# Fitting a nanobody to HypA

How does a binder cover oily side chains while satisfying the polar groups between them? That is the problem posed by this site on HypA, a hydrogenase maturation nickel metallochaperone from Clostridiaceae, where a helix, a loop and a strand mix hydrophobic residues with charges and exposed backbone.

Target sequence: MHDSFLMQNISKGINEVCRKNNLKKVTLIDISVGFSSHITEKNLLEHLVDLNSEVVDENTQVKVNYEDMPELMAVIKKVEGEKR

Starting nanobody (VHH): EVQLVESGGGLVQPGRSLTLSCAASGFTISGFIMGWYRQAPGKQRELVAAIGGGDTRYADSVKGRFTISRDNAKNSIYLQMNSLRPEDTALYYCAAFDLTLGKNYWGQGTQVTVSS

Predicted starting complex, target first:
């Protein structure tokens, strides 16, 4: 299973952003990962619909940017959504 | 001031063990993905092990021999290195990264040399 570690940590990061910003529903997720990452917009959305089902659904927009960074580093650039 | 300080490196014979430590100051590690990276002369820095919010990940070359651990009370991570081989010789770096803030912190490194 390719990036399960990174997927789970992205999921936890999204939950933290939602908690801090009082988001009840996520409409956009924009992240950056390294060139060696197997994360794609499709597989990330699929995992997040499963892992973060309270705030993410199949209509959430996911953008993945690839940048020169060490393996397993990632940056959650933006999370947009509806406040409570 | 943010710092990561590695310790525990040294010269050891093949087949022996070492424990590396990384103490963090200026931030609390519990919210970070923590990792060990290494760089041998003339090579690129490579992942050795990482620990997140309950998960661990190891490079294939060290799996079964190395163990990463986290002690939030001591604000530290560790790398237990067993069955050391000459190819493990490298400068070992502690790293911390926060996906939500985009913060990346690096230590200065501790040298591990495995030689007869």
């Amino acid at each position: 299973m390719h990036d399960s570690f990174l997927m789970q940590n992205i999921s936890k990061g999204i939950n933290e952003v939602c908690r801090k910003n009082n988001l009840k529903k996520v409409t956009l997720i924009d992240i950056s990962v390294g060139f060696s990452s197997h994360i794609t917009e499709k597989n990330l959305l699929e995992h997040l619909v499963d892992l973060n089902s309270e705030v993410v659904d199949e209509n959430t927009q996911v953008k993945v940017n690839y940048e020169d960074m060490p393996e397993l580093m990632a940056v959650i650039k933006k999370v947009e959504g509806e406040k409570r | 001031e943010v710092q990561l300080v590695e310790s525990g490196g040294g010269l050891v014979q093949p087949g022996r063990s070492l424990t590396l430590s990384c103490a963090a100051s200026g931030f609390t590690i519990s919210g970070f993905i923590m990792g060990w990276y290494r760089q041998a002369p003339g090579k690129q820095r490579e992942l050795v092990a990482a620990i997140g919010g309950g998960d661990t990940r190891y490079a294939d070359s060290v799996k079964g021999r190395f163990t990463i651990s986290r002690d939030n009370a001591k604000n530290s991570i560790y790398l237990q290195m067993n069955s050391l081989r000459p190819e493990d010789t490298a400068l070992y770096y502690c790293a911390a990264f926060d996906l939500t803030l985009g913060k990346n912190y690096w230590g200065q490194g501790t040298q591990v040399t495995v030689s007869s």

All structures and effects here come from comparing computed models, not from measurement. Each variant is built on and judged against the baseline, the best design so far. Numbering is sequential along each chain, and all substitutions are in the binder, whose recognition loops are CDR1, CDR2 and CDR3.

## 1. F97A/L99I

Q: In CDR3, Phe97 rests on target Met73, while Leu99 contacts target Ile10, Ala74 and Ile76 and shares a backbone hydrogen bond with Ile76. What does F97A/L99I do?

A: It is predicted to diminish binding, so the baseline stands. Ala97 still reaches Met73, as binder Tyr37 now does. Ile99 keeps its hold on Ile76 but trades Ile10 and Ala74 for target Asn9, and binder Arg57 loses its salt bridge to target Glu71. Looser hydrophobic packing is a plausible cause.

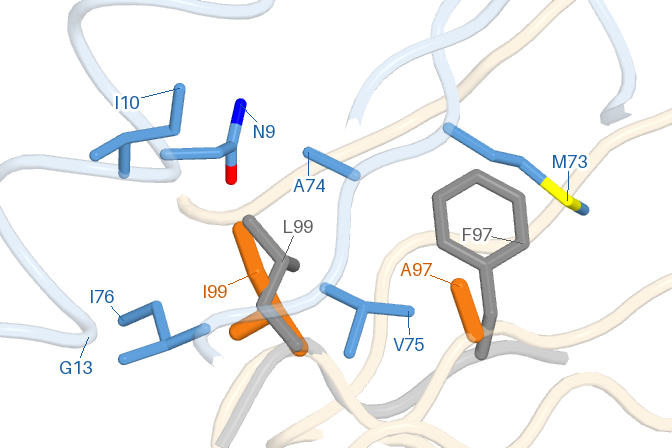
F97A/L99I near target Asn9, Ile10, Met73 and Ile76, with old side chains gray, new ones orange and target residues blue. Only one of the repeated predictions is pictured each time, with dashes for its possible hydrogen bonds; some don't hold up in repeat predictions, and the text doesn't count them.

## 2. L99I

Q: Binder Leu99 spans Ile10 in the target's helix and Ile76 in its strand. What happens with L99I alone?

A: Predicted binding is about the same, and the baseline keeps leucine. Ile99 retains the old contacts and adds target Asn9. This suggests that the previous loss involves F97A, alone or in combination.

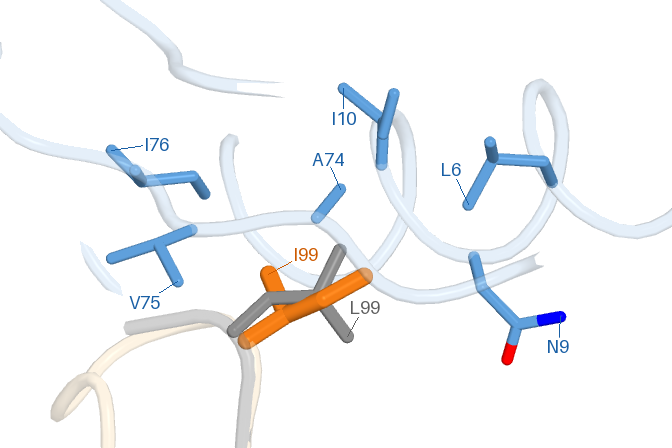
L99I among target Asn9, Ile10, Ala74 and Ile76.

## 3. G52S

Q: Gly52 in CDR2 only grazes Phe5 and Asn9 on the target's helix. What follows from G52S?

A: This substitution is predicted to boost binding greatly and enters the baseline. Ser52 lies against Phe5 and hydrogen-bonds to Asn9. Serine probably suits the spot because it is small enough to fit beside the ring and offers the amide a polar partner.

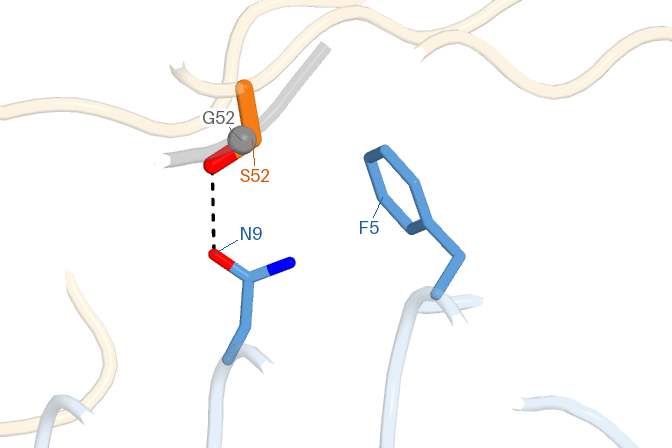
G52S beside target Phe5 and Asn9.

## 4. A50V/N104L

Q: Ala50 in CDR2 sits against target Phe5, and Asn104 in CDR3 brushes target Met73. How does A50V/N104L fare?

A: The pair is predicted to diminish binding sharply and is dropped. Val50 still meets Phe5 and Leu104 settles on Met73, but binder Arg57 loses its salt bridge and binder Phe97 leaves target Leu72. The branched valine may crowd the interface, though neither substitution is tested alone.

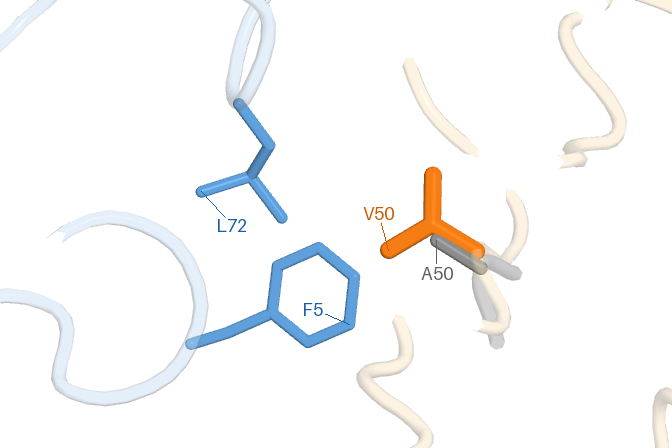
A50V near target Phe5 and Leu72.

## 5. L99M/T100V

Q: In CDR3, Leu99 now contacts target Asn9, Ile10, Ala74 and Ile76, while Thr100 lies on target Gly13 and Val17. What comes of L99M/T100V?

A: A boost in binding is predicted, and both substitutions carry forward. Met99 preserves leucine's contacts and backbone hydrogen bond, while Val100 adds target Glu16. Flexible methionine may fit better between helix and strand, and swapping threonine's hydroxyl for a methyl may suit the nonpolar patch. Either could be responsible.

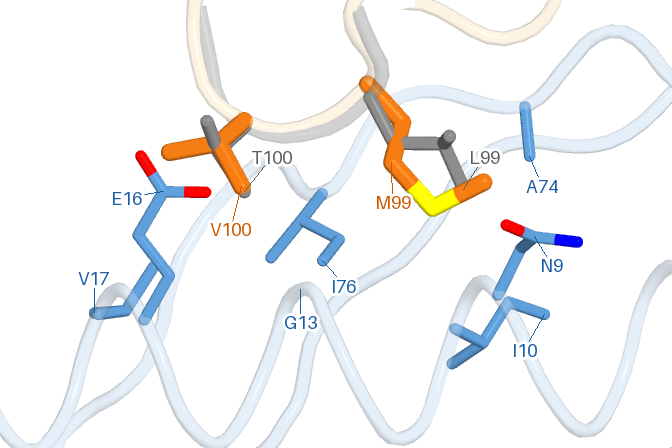
L99M/T100V against target Ile10, Gly13, Glu16, Val17 and Ile76.

## 6. D98N/N104R

Q: Asp98 in CDR3 has no lasting contact with the target, and binder Asn104 now rests on target Met73. What is the effect of D98N/N104R?

A: Together they are predicted to boost binding, giving a new baseline. Asn98 still lacks a steady partner and Arg104 stays on Met73, so the contacts do not explain the gain. The more positive charge or arginine's longer hydrocarbon stem might contribute.

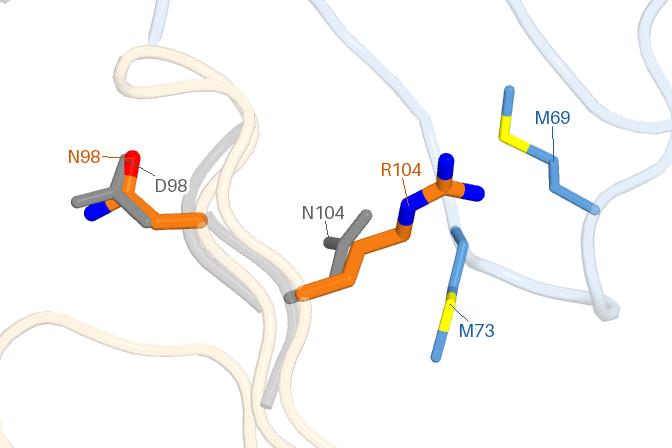
D98N/N104R with target Met69 and Met73.

## 7. I33H/A95M

Q: Ile33 in CDR1 touches target Phe5 and Asn9, while Ala95 in CDR3 scarcely reaches target Met73. What does I33H/A95M do?

A: It is predicted to diminish binding greatly, and neither substitution is kept. His33 hydrogen-bonds to Asn9 but leaves Phe5, and Met95 presses on Met73. Binder Phe97 exchanges target Leu72 for Ala74 and Val75, and binder Val100 loses target Glu16. Lost packing on Phe5 or crowding around Met73 could outweigh the new hydrogen bond.

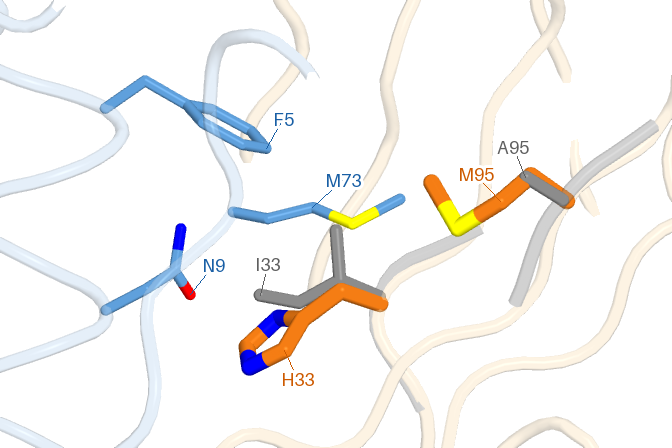
I33H/A95M near target Phe5, Asn9 and Met73.

## 8. T56R

Q: Thr56 in CDR2 makes only glancing contact with target Phe5. How does T56R compare?

A: Binding is predicted to change little, so threonine stays. Arg56 is just as marginal to Phe5, and its added length and charge apparently find no partner.

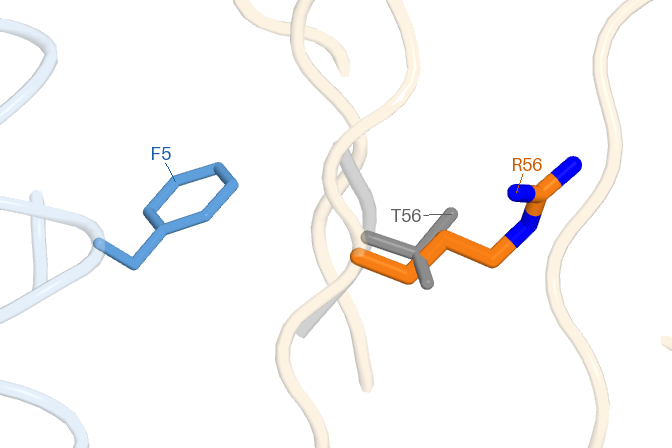
T56R near target Phe5.

## 9. I33T/T56W

Q: Binder Ile33 lies against target Phe5 and Asn9, and binder Thr56 skims Phe5. What happens with I33T/T56W?

A: The prediction is for roughly unchanged binding, and the baseline holds. Thr33 keeps Phe5 but gives up Asn9, while Trp56 hardly engages the target. Set beside variant 7, this hints that Phe5 is the more useful partner for position 33, although both variants carry a second substitution.

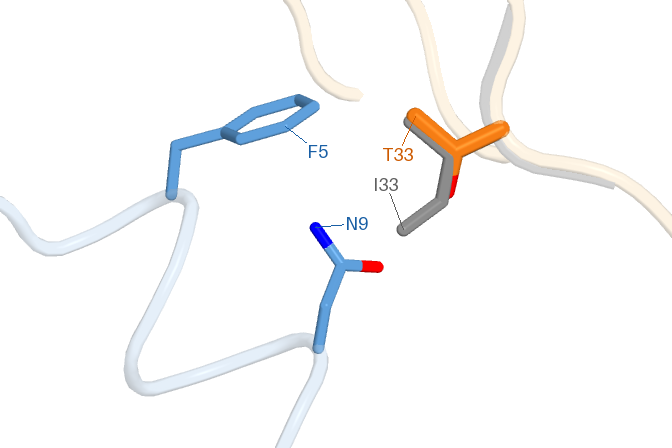
I33T beside target Phe5 and Asn9.

## 10. F97I

Q: Phe97 in CDR3 covers Leu72 and Met73 in the target's loop. What follows from F97I?

A: This single substitution is predicted to diminish binding severely, so Phe97 remains. The variant has no reliable modelled pose from which to read contacts. A shorter, branched side chain probably cannot replace the ring's broad, flat surface.

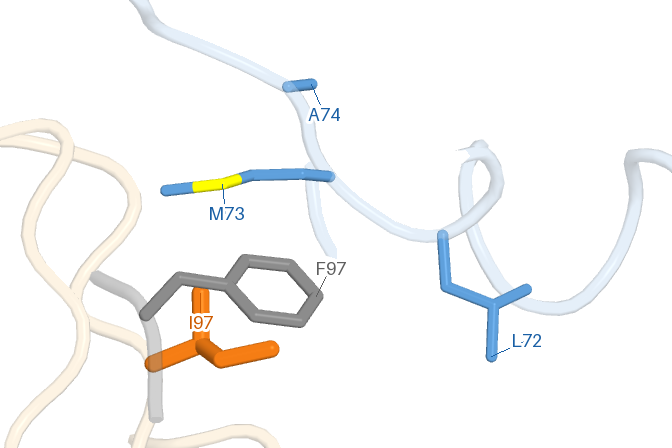
F97I near target Leu72, Met73 and Ala74.

## 11. A50R

Q: The methyl group of binder Ala50 meets target Phe5. How does A50R fare?

A: Greatly diminished binding is predicted, and alanine is retained. The nanobody can no longer be placed with confidence. Together with variant 4, this suggests that position 50 has room for only a small side chain.

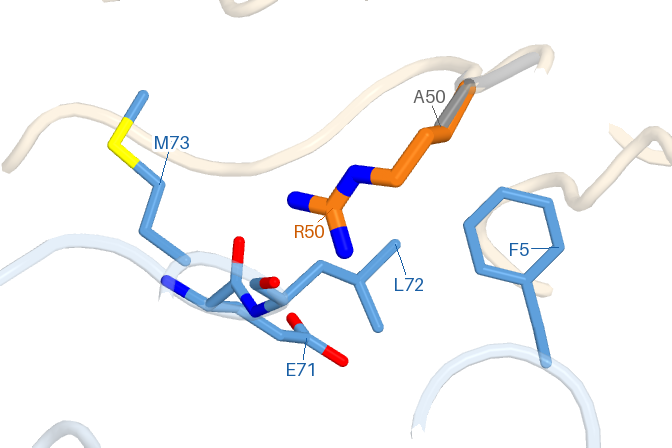
A50R laid onto the earlier design's pose, with target Phe5, Glu71, Leu72 and Met73.

## 12. R57I/F97Y

Q: Arg57 in CDR2 contacts target His2, Phe5 and Leu72, hydrogen-bonds to the His2 backbone and forms a salt bridge with target Glu71. Binder Phe97 rests on target Leu72 and Met73. What does R57I/F97Y do?

A: The combination is predicted to diminish binding steeply and is set aside. Ile57 touches target Met1, His2 and Phe5 but makes neither polar link. Tyr97 keeps the ring's contacts and hydrogen-bonds to the Leu72 backbone, while binder Val100 loses target Glu16. Losing arginine's polar links may be costly, but tyrosine's hydroxyl could also be at fault.

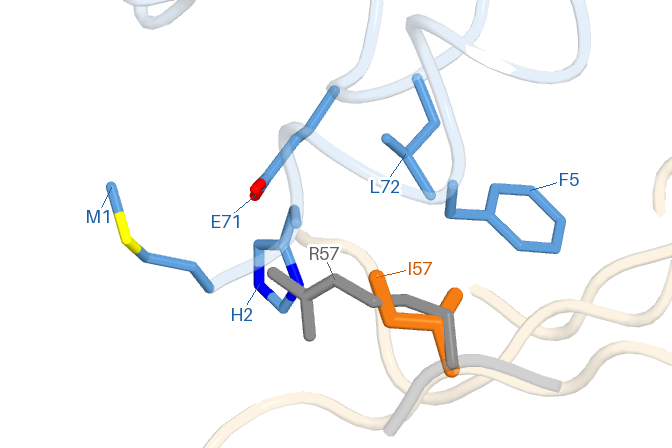
R57I among target Met1, His2, Phe5, Glu71 and Leu72.

## 13. S52L/G102V

Q: Binder Ser52 touches target Phe5 and hydrogen-bonds to target Asn9, while Gly102 in CDR3 just brushes target Val75. What comes of S52L/G102V?

A: These substitutions are predicted to diminish binding greatly, leaving the baseline in place. No dependable pose emerges. Leucine cannot make serine's side-chain hydrogen bond, and valine may strain a loop that relies on glycine's flexibility, so either could be to blame.

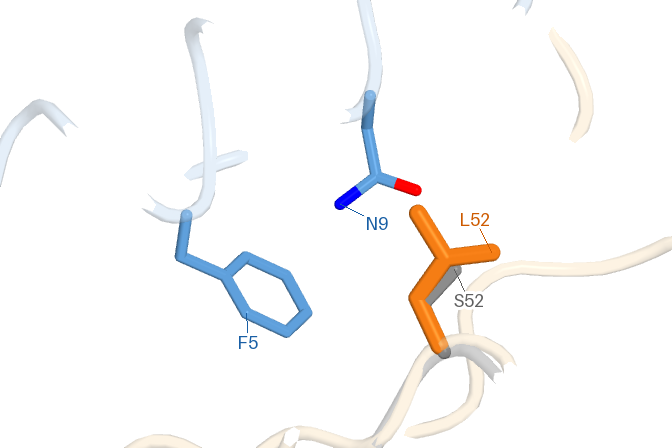
S52L laid onto the earlier design's pose, beside target Phe5 and Asn9.

## 14. R57I/F97I

Q: Binder Arg57 links target His2, Phe5, Glu71 and Leu72, and binder Phe97 covers target Leu72 and Met73. What is the effect of R57I/F97I?

A: It is predicted to diminish binding and is not adopted. Ile57 still touches His2, Phe5 and Leu72 without the polar links, and Ile97 retains only Met73. The loss is milder than with F97I alone, which the contacts do not explain; the effects of substitutions need not add up.

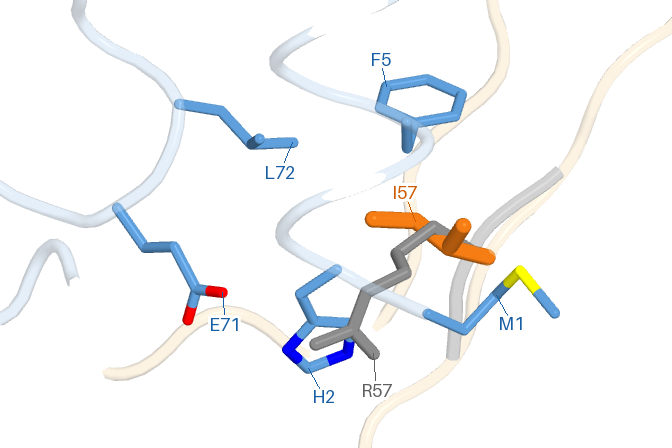
R57I near target His2, Phe5, Glu71 and Leu72.

## 15. I51Y/V100Y

Q: Ile51 in CDR2 hardly meets target Phe5, while binder Val100 sits on target Gly13, Glu16 and Val17. How does I51Y/V100Y compare?

A: Diminished binding is the prediction, so the baseline stands. Tyr51 remains peripheral. Tyr100 keeps Glu16 and Val17 and reaches target Lys20, but loses Gly13. The shallow space over that glycine may favor a compact residue, though Tyr51 could also disturb the nanobody itself.

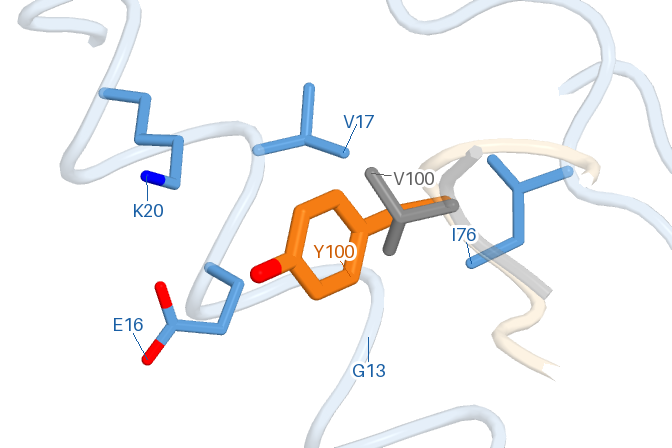
V100Y against target Gly13, Glu16, Val17 and Lys20.

## 16. F97P

Q: The ring of binder Phe97 lies across target Leu72 and Met73. What happens with F97P?

A: Proline is predicted to diminish binding sharply and is not kept. Pro97 touches Met73 and gains a backbone hydrogen bond with target Ala74, but the nanobody shifts. Binder Ile33 and Ser52 engage target Gln8, and the backbone of binder Asn98 bonds to target Asn9. Meanwhile, Ser52 loses its bond to Asn9, and binder Met99 leaves target Asn9 and Ile10. Removing the aromatic ring and constraining the backbone probably misaligns the wider interface.

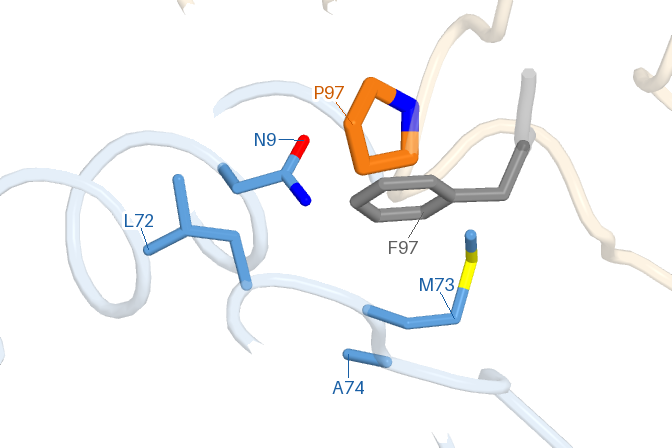
F97P with target Asn9, Leu72, Met73 and Ala74.

## What this target wants from a binder

The best design is variant 6, which carries G52S/D98N/L99M/T100V/N104R and is predicted to bind far better than the start.

Final sequence: EVQLVESGGGLVQPGRSLTLSCAASGFTISGFIMGWYRQAPGKQRELVAAISGGDTRYADSVKGRFTISRDNAKNSIYLQMNSLRPEDTALYYCAAFNMVLGKRYWGQGTQVTVSS

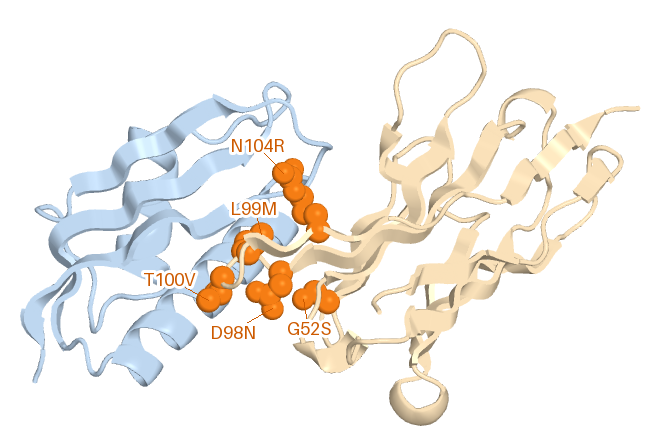
The final complex, with the target pale blue, the binder pale orange and side chains that differ from the start as orange spheres.

Around target Phe5 and Asn9, the predictions favor small binder residues: alanine at 50 and a hydrogen-bonding serine at 52. Isoleucine at 33 also covers Phe5, and threonine appears tolerable there. Position 56 accepts large side chains without evident benefit. The favored model has two salt bridges, from binder Asp55 to target Lys12 and from binder Arg57 to target Glu71.

Along the target's loop from Pro70 to Met73, they favor phenylalanine at binder position 97, accompanied by Arg104 and the framework residues Tyr37, Leu47 and Trp106. Arg104 and the neutral Asn98 are supported only as a pair. So are Met99, which spans helix and strand while bonding to the backbone of target Ile76, and the compact, nonpolar Val100 over target Gly13 and Val17.

The predictions argue against adding bulk at 50 or replacing Phe97. Less certainly, because the evidence comes from paired substitutions, they also disfavor removing Arg57 or putting larger side chains at 52, 95, 100 and 102.